# Substitutions in a minibinder against an anti-sigma factor antagonist

The target was an anti-sigma factor antagonist from a Chloroflexota bacterium, possibly one domain of the full protein.

Target sequence: MKREMRGTMEPEIRIIAPQGRLDAAGAQPLEVELKQRIAAGETRLIVDFQETRYIGSNGLRVLLAALKQAQEQGGALKLCGLIARLKEIFVMAGFDRVFEIFETREDAEKSFRN

Starting minibinder: SEEERERSLAEVVAKFAKRKKLNESEVEELEEYAARLARAFKRAGFGDEDEEKELAEIIFEFLFSA

Predicted structure:
């Protein structure tokens, strides 16, 4: 046997950790990867923002579109690692009622496994 | 300035409300929300008027999407 079947029966979780600024240029790689994962049927997605310092309008558009697309396939896009000033805007905007936002990557992963 | 930021977002509210044909109650709620959003942008150190307006539009579209 090449591998244990138990390990392959659980849907795979994909974690993406963008760095720096999610402005017009910085959001493009994130969009490409999210679209590719969703197109491949990988819709249990975590974006870890611990190295992200800024999320502009382009970054937000990418996240909202990916959330909708993942949900349309029965999956989810979950967030973690937001620095305090970004988290404030997300909470103010009500995105904490739409995105499941976690303090750590580990907590976000656990939310998919249970 | 704070006044400029508030005026900027009030413009976005007016255009959004007209486009979405919001009733009076919805407009009042959005105006109050936009004032709070302007203060959050100030606290977060955002300073680009065009970026703040674009962010506000995205947030409003999200809040009022079916």

All structures here were modeled rather than measured, so every effect on binding should be read as a prediction.

Step 1. The first substitution was R36I, in the binder's second helix, where Arg36 rested against the target's Met92. With R36I, the binder was predicted to bind less avidly than the parent sequence, at this point the starting design. The variant could not be placed reliably on the target. A short, branched isoleucine may have been a poor substitute for arginine's long, flexible chain. Arg36 was kept.

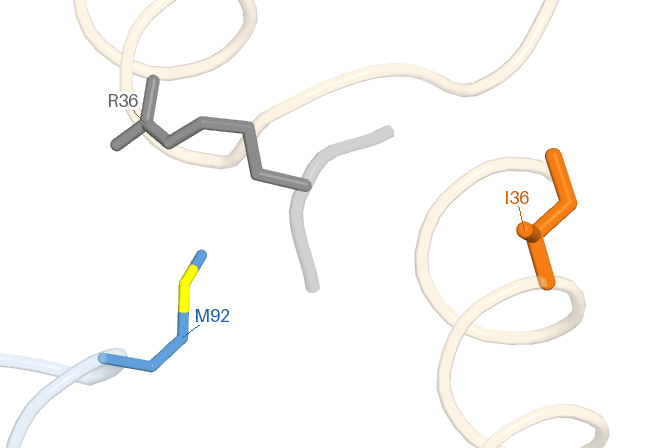
R36I near the target's Met92, with the variant laid onto the earlier pose; the old side chain is gray, the new one orange and the target's residues blue. In every panel, a dashed line is a polar contact in that particular model; the text follows the consensus of the predictions, so the two can differ.

Step 2. R43K changed a residue further along that helix, which formed a salt bridge with the target's Glu88. When binding was assessed, the variant was predicted to bind about as strongly as the parent sequence. Lysine preserved the bridge and also touched the target's Met92, while a shift in pose added contacts with its Leu67, Ala93 and Phe95. Either positive side chain apparently served. With no clear gain, the substitution was not retained.

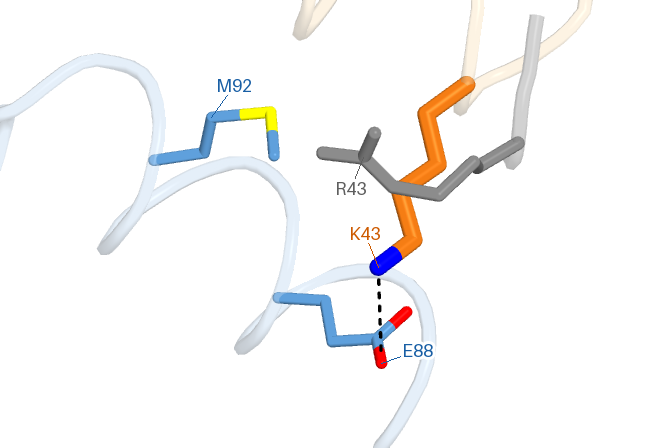
R43K with the target's Glu88 and Met92.

Step 3. The binder was altered by F62Y in its third helix, where Phe62 lay against the target's Leu64, Phe95 and Val98. Its predicted grip stayed much as it was. Tyrosine still reached Leu64 and Val98 but left Phe95, and the backbone of binder Ala44 gained a hydrogen bond to target Arg85. The position seemed to tolerate a polar group, and the parent sequence was unchanged.

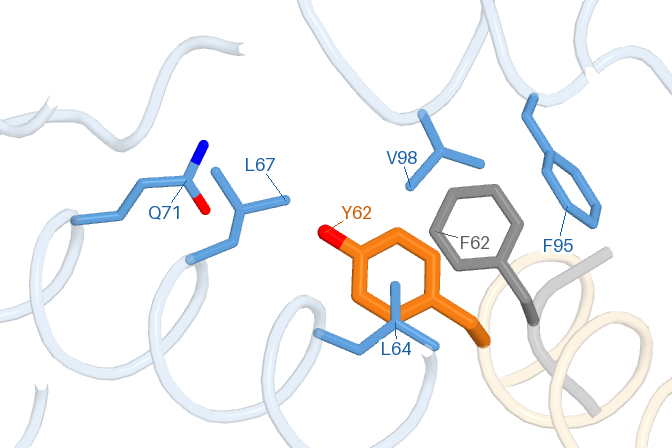
F62Y with the target's Leu64, Leu67, Gln71, Phe95 and Val98.

Step 4. F41W enlarged a second-helix residue that packed against the target's Ile89. The resulting binder was expected to bind less avidly than the parent sequence. No dependable arrangement of the complex emerged, perhaps because tryptophan's double ring was too bulky for the space beside Ile89. Phe41 stayed.

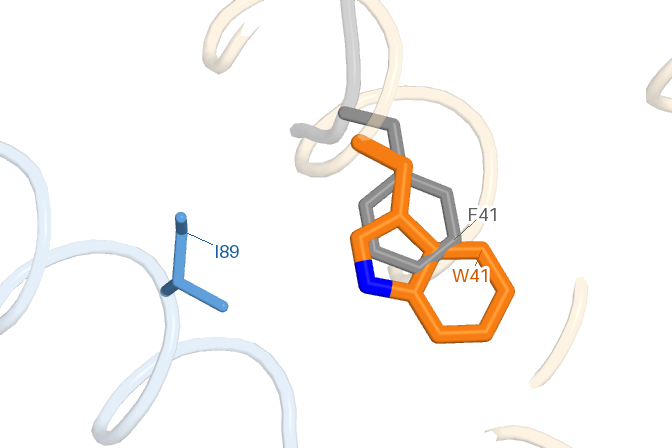
F41W with the target's Ile89.

Step 5. F46Y added a hydroxyl in the loop between the binder's second and third helices, where Phe46 touched the target's Tyr54 and Ile89. This variant was computed to bind more strongly than the parent sequence. Tyrosine kept both contacts, reached the target's Leu86 and made a hydrogen bond to the backbone of its Ile55. Loops often leave backbone groups free to pair, and the hydroxyl probably exploited one without sacrificing the ring's packing. F46Y was carried forward.

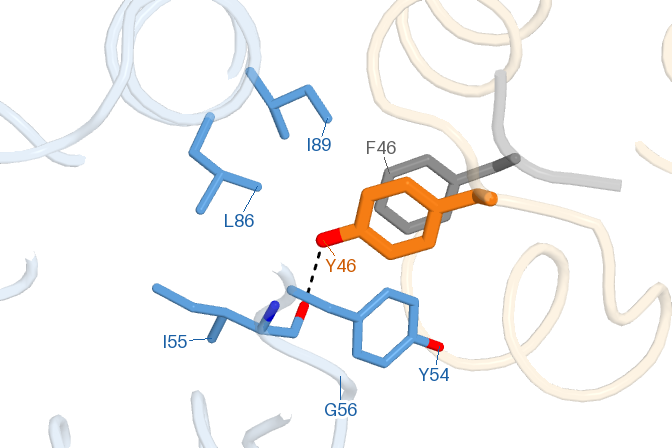
F46Y with the target's Tyr54, Ile55, Gly56, Leu86 and Ile89.

Step 6. The binder was altered by Y46K + E51A. Its Tyr46 made the contacts just described, while its Glu51, in the third helix, lay against the target's Tyr54, Gly56 and Ser57 and hydrogen-bonded to both the backbone and side chain of Ser57. The predicted grip was greatly loosened, and the binder found no convincing position on the target. Losing an aromatic ring and a hydrogen-bonding carboxylate together was the likely cause, though their shares could not be separated. Both substitutions were dropped.

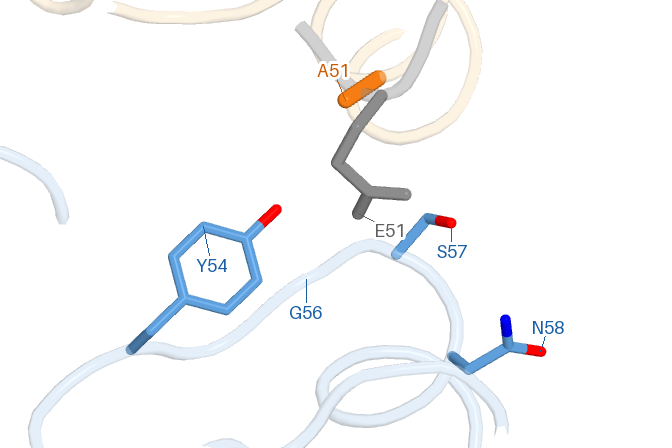
E51A with the target's Tyr54, Gly56, Ser57 and Asn58.

Step 7. R36W + L55R replaced the binder's Arg36, which touched target Met92, and its third-helix Leu55, which packed against target Gly56 and Ser57. With this pair, the binder was expected to bind far less avidly than the parent sequence. The model gave no trustworthy complex. Arginine may have been too long and charged for a close fit against those small residues, or tryptophan may have been unwelcome beside Met92. Neither was kept.

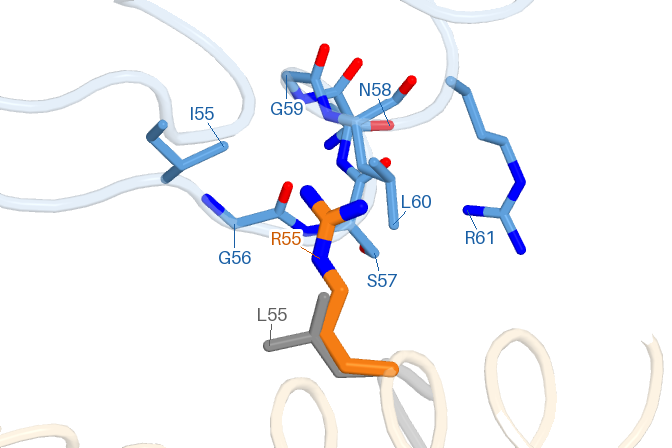
L55R, with the variant laid onto the earlier pose, beside the target's stretch from Ile55 to Arg61.

Step 8. E51R reversed the charge of the binder residue that hydrogen-bonded to the target's Ser57. The variant was predicted to bind much less strongly than the parent sequence. The hydrogen bonds to Ser57 vanished, and the new arginine sat near the target's like-charged Arg21. Binder Leu37 and Leu55 also lost contacts, although binder Tyr33 gained a hydrogen bond to the backbone of target Ala93. Glutamate accepts hydrogen bonds whereas arginine donates them, so the site probably needed an acceptor, with repulsion adding to the cost. Glu51 was retained.

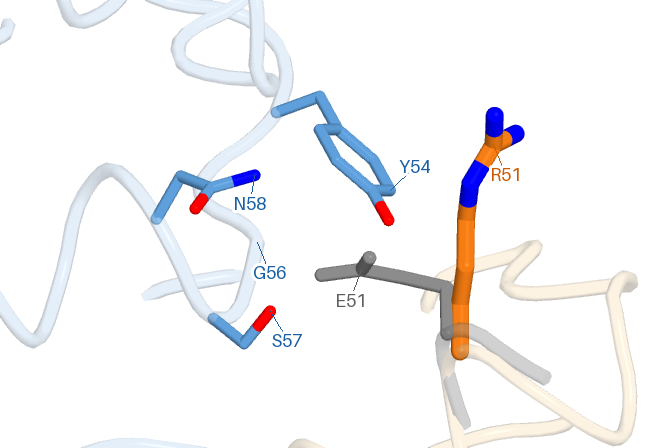
E51R with the target's Tyr54, Gly56, Ser57 and Asn58.

Step 9. The binder was altered by L37F, at a second-helix position that leaned on the target's Met92. Its modeled grip was loosened. The pose shifted, and phenylalanine met the target's Ala93 and Phe95 instead. Binder Tyr33 lost its packing and hydrogen bond with Met92, and binder Arg36 came close to the target's positive Arg97. The larger ring seemed to make new contacts at the expense of the existing fit, and Leu37 remained.

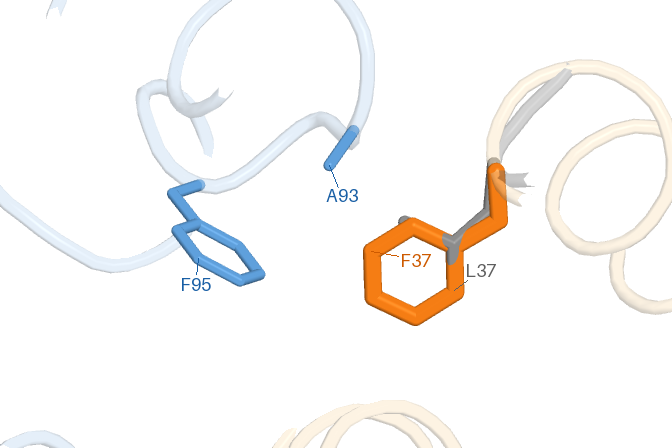
L37F, with the old binder laid onto the new pose, beside the target's Ala93 and Phe95.

Step 10. F62N put a small polar residue in place of a ring that, in the current parent sequence, touched the target's Gly94, Phe95 and Val98. With F62N, the binder was predicted to bind more avidly. Asparagine stayed against Phe95 and hydrogen-bonded to the backbone of target Ala93, although binder Arg36, Glu54 and Leu55 each gave up an interaction. Ala93 ends a target helix, where backbone carbonyls often lack partners, and a short amide may have suited it better than either aromatic ring. F62N joined F46Y in the parent sequence.

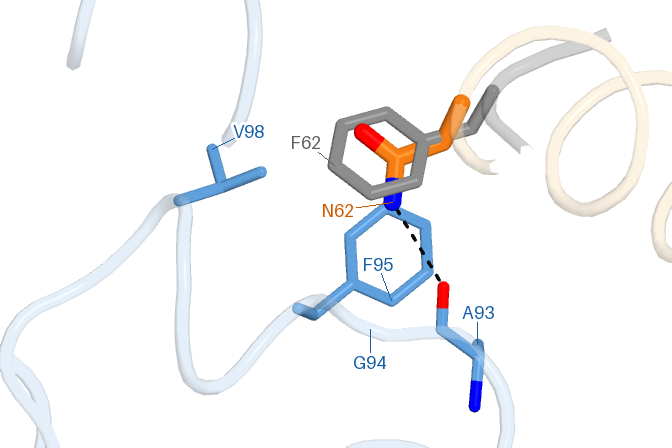
F62N with the target's Ala93, Gly94, Phe95 and Val98.

Step 11. R43K + E51T changed the binder residues that formed the salt bridge to target Glu88 and the hydrogen bonds to target Ser57. The double variant was computed to bind far less strongly than the parent sequence. Lysine again held the bridge and touched target Met92, but threonine only grazed target Ser57 and Arg61. Because R43K alone had been roughly neutral in step 2, albeit in an earlier parent, suspicion fell on threonine, probably too short to replace glutamate's bonds. The pair was discarded.

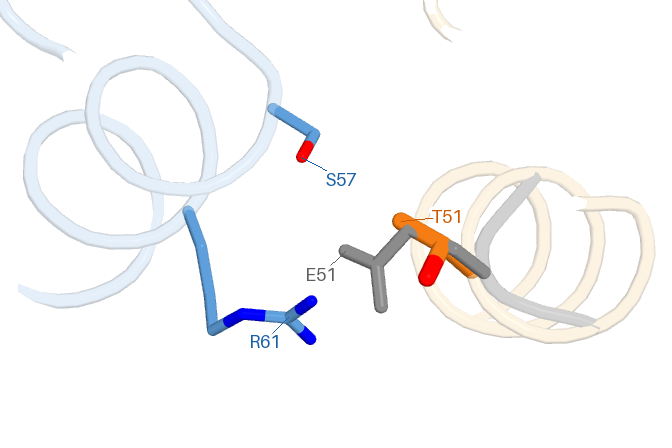
E51T, with the old binder laid onto the new pose, beside the target's Ser57 and Arg61.

Step 12. The binder was altered by L63S, near the end of its third helix, where Leu63 packed against the target's Ala93. Its predicted grip was sharply loosened. Serine made a hydrogen bond to the Ala93 backbone, and binder Glu54 regained one to target Ser57, but these evidently did not compensate. Leucine's nonpolar packing, perhaps within the binder as well as against the target, seemed to matter more. Leu63 was kept.

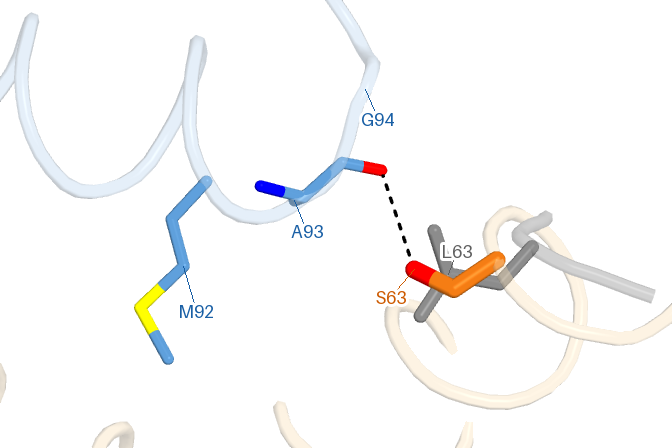
L63S with the target's Met92, Ala93 and Gly94.

Step 13. F41Y + L63F changed the binder's contacts with target Ile89 and Ala93, respectively. With both in place, the binder was expected to bind much less avidly than the parent sequence. Tyrosine still lay against Ile89, whereas phenylalanine made no consistent contact with the target. The ring may have fitted poorly where leucine had sat, but a cost from the added hydroxyl at position 41 could not be excluded. Neither substitution was adopted.

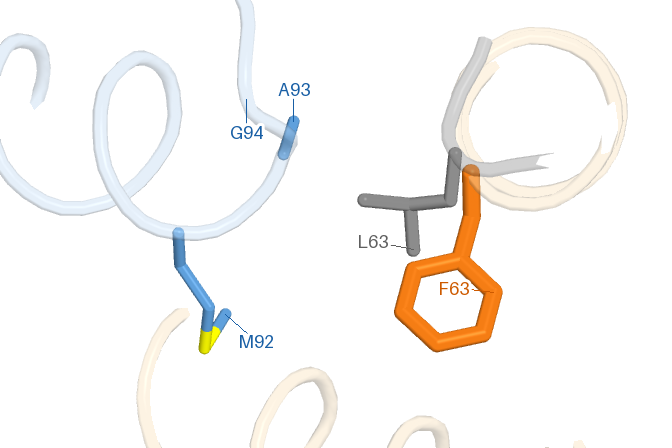
L63F with the target's Met92, Ala93 and Gly94.

Step 14. Y46D replaced the binder's loop tyrosine, which touched the target's Tyr54, Ile55, Leu86 and Ile89 and hydrogen-bonded to the Ile55 backbone. This variant was predicted to bind far less strongly than the parent sequence. Aspartate had no lasting contact with the target. Short and charged, it could presumably neither cover this largely nonpolar patch nor reach the backbone beyond. Tyr46 stayed.

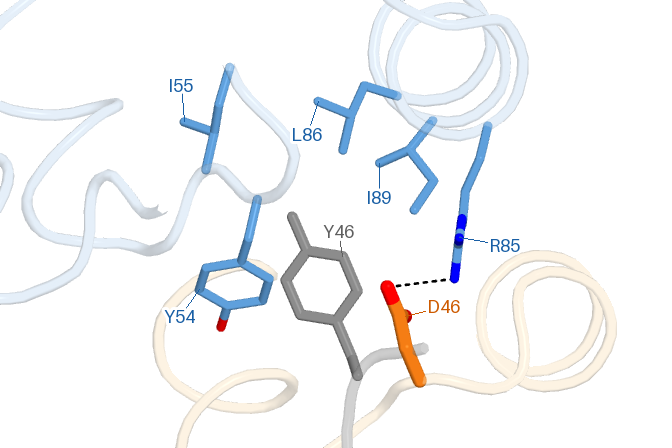
Y46D with the target's Tyr54, Ile55, Arg85, Leu86 and Ile89.

Step 15. The binder was altered by Y33L + E54L. Its second-helix Tyr33 packed against target Met92 and hydrogen-bonded to that residue's backbone, while its third-helix Glu54 touched target Ser57 and formed a salt bridge with target Arg61. The computed grip was tightened. Leu33 only brushed Met92, and Leu54 rested on Ser57. Binder Ala40 now packed against Met92, and binder Leu55 regained target Gly56. Closer nonpolar packing may have outweighed the lost polar bonds, but the contacts did not fully explain the gain, and neither substitution could be credited alone. Both were carried forward.

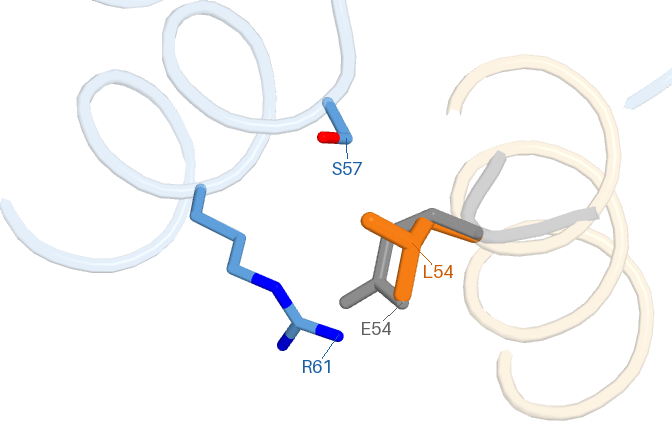
E54L with the target's Ser57 and Arg61.

Step 16. Y46K was made on its own, at the binder tyrosine that packed against target Tyr54, Ile55 and Ile89 and bonded to the Ile55 backbone. With Y46K, the binder was expected to bind far less avidly than the parent sequence, and no credible complex was obtained. A flexible, charged chain probably could not replace the flat ring. Lysine at this position could thus have sufficed to explain the loss in step 6. It was not retained.

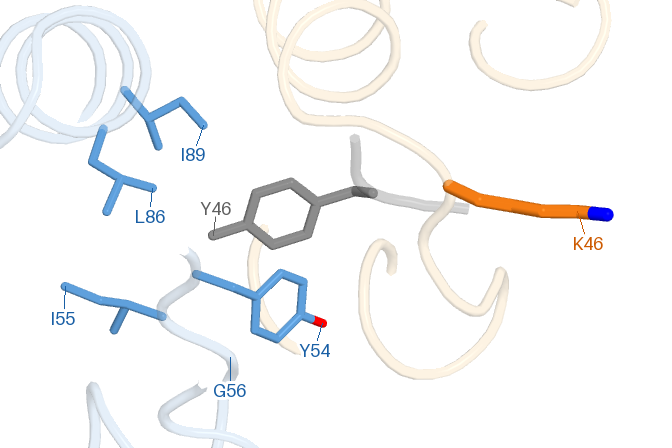
Y46K, with the variant laid onto the earlier pose, beside the target's Tyr54, Ile55, Gly56, Leu86 and Ile89.

The best design overall carried Y33L + F46Y + E54L + F62N. It was predicted to bind far more strongly than the starting design, and its interface was modeled with confidence.

Final minibinder: SEEERERSLAEVVAKFAKRKKLNESEVEELEELAARLARAFKRAGYGDEDEEKLLAEIIFENLFSA

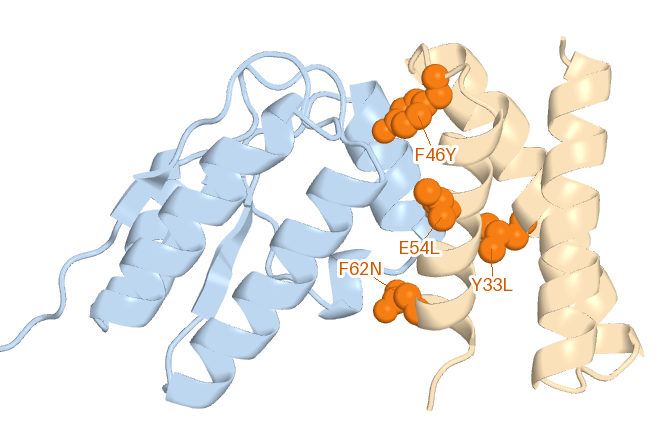
The whole final complex, with the target pale blue, the binder pale orange and the side chains that differ from the start as orange spheres.

The predictions favored a binder with two anchors on the target's stretch from Tyr54 to Ser57: a tyrosine at binder position 46, packing on Tyr54 and Ile89 while bonding to the Ile55 backbone, and a glutamate at 51, accepting hydrogen bonds from Ser57. Around the target's Ile89, Met92 and Ala93, they favored nonpolar side chains of matched size, namely binder Leu37, Phe41 and Leu63. Binder Leu55, Ile58 and Ile59 extended the packing to target Gly56, Leu60 and Phe95. Asparagine was preferred at binder position 62, bonding to the target's Ala93 backbone, and arginine over isoleucine at 36. Either arginine or lysine at 43 paired with target Glu88, while leucines at 33 and 54 were supported only as a pair.

The predictions argued against charged residues at binder position 46, a positive or probably a short side chain at 51, larger rings at 37 and 41, and serine at 63. New hydrogen bonds accompanied predicted gains where the side chain also kept some packing, as at 46 and 62, but not where the bond replaced it, as at 63.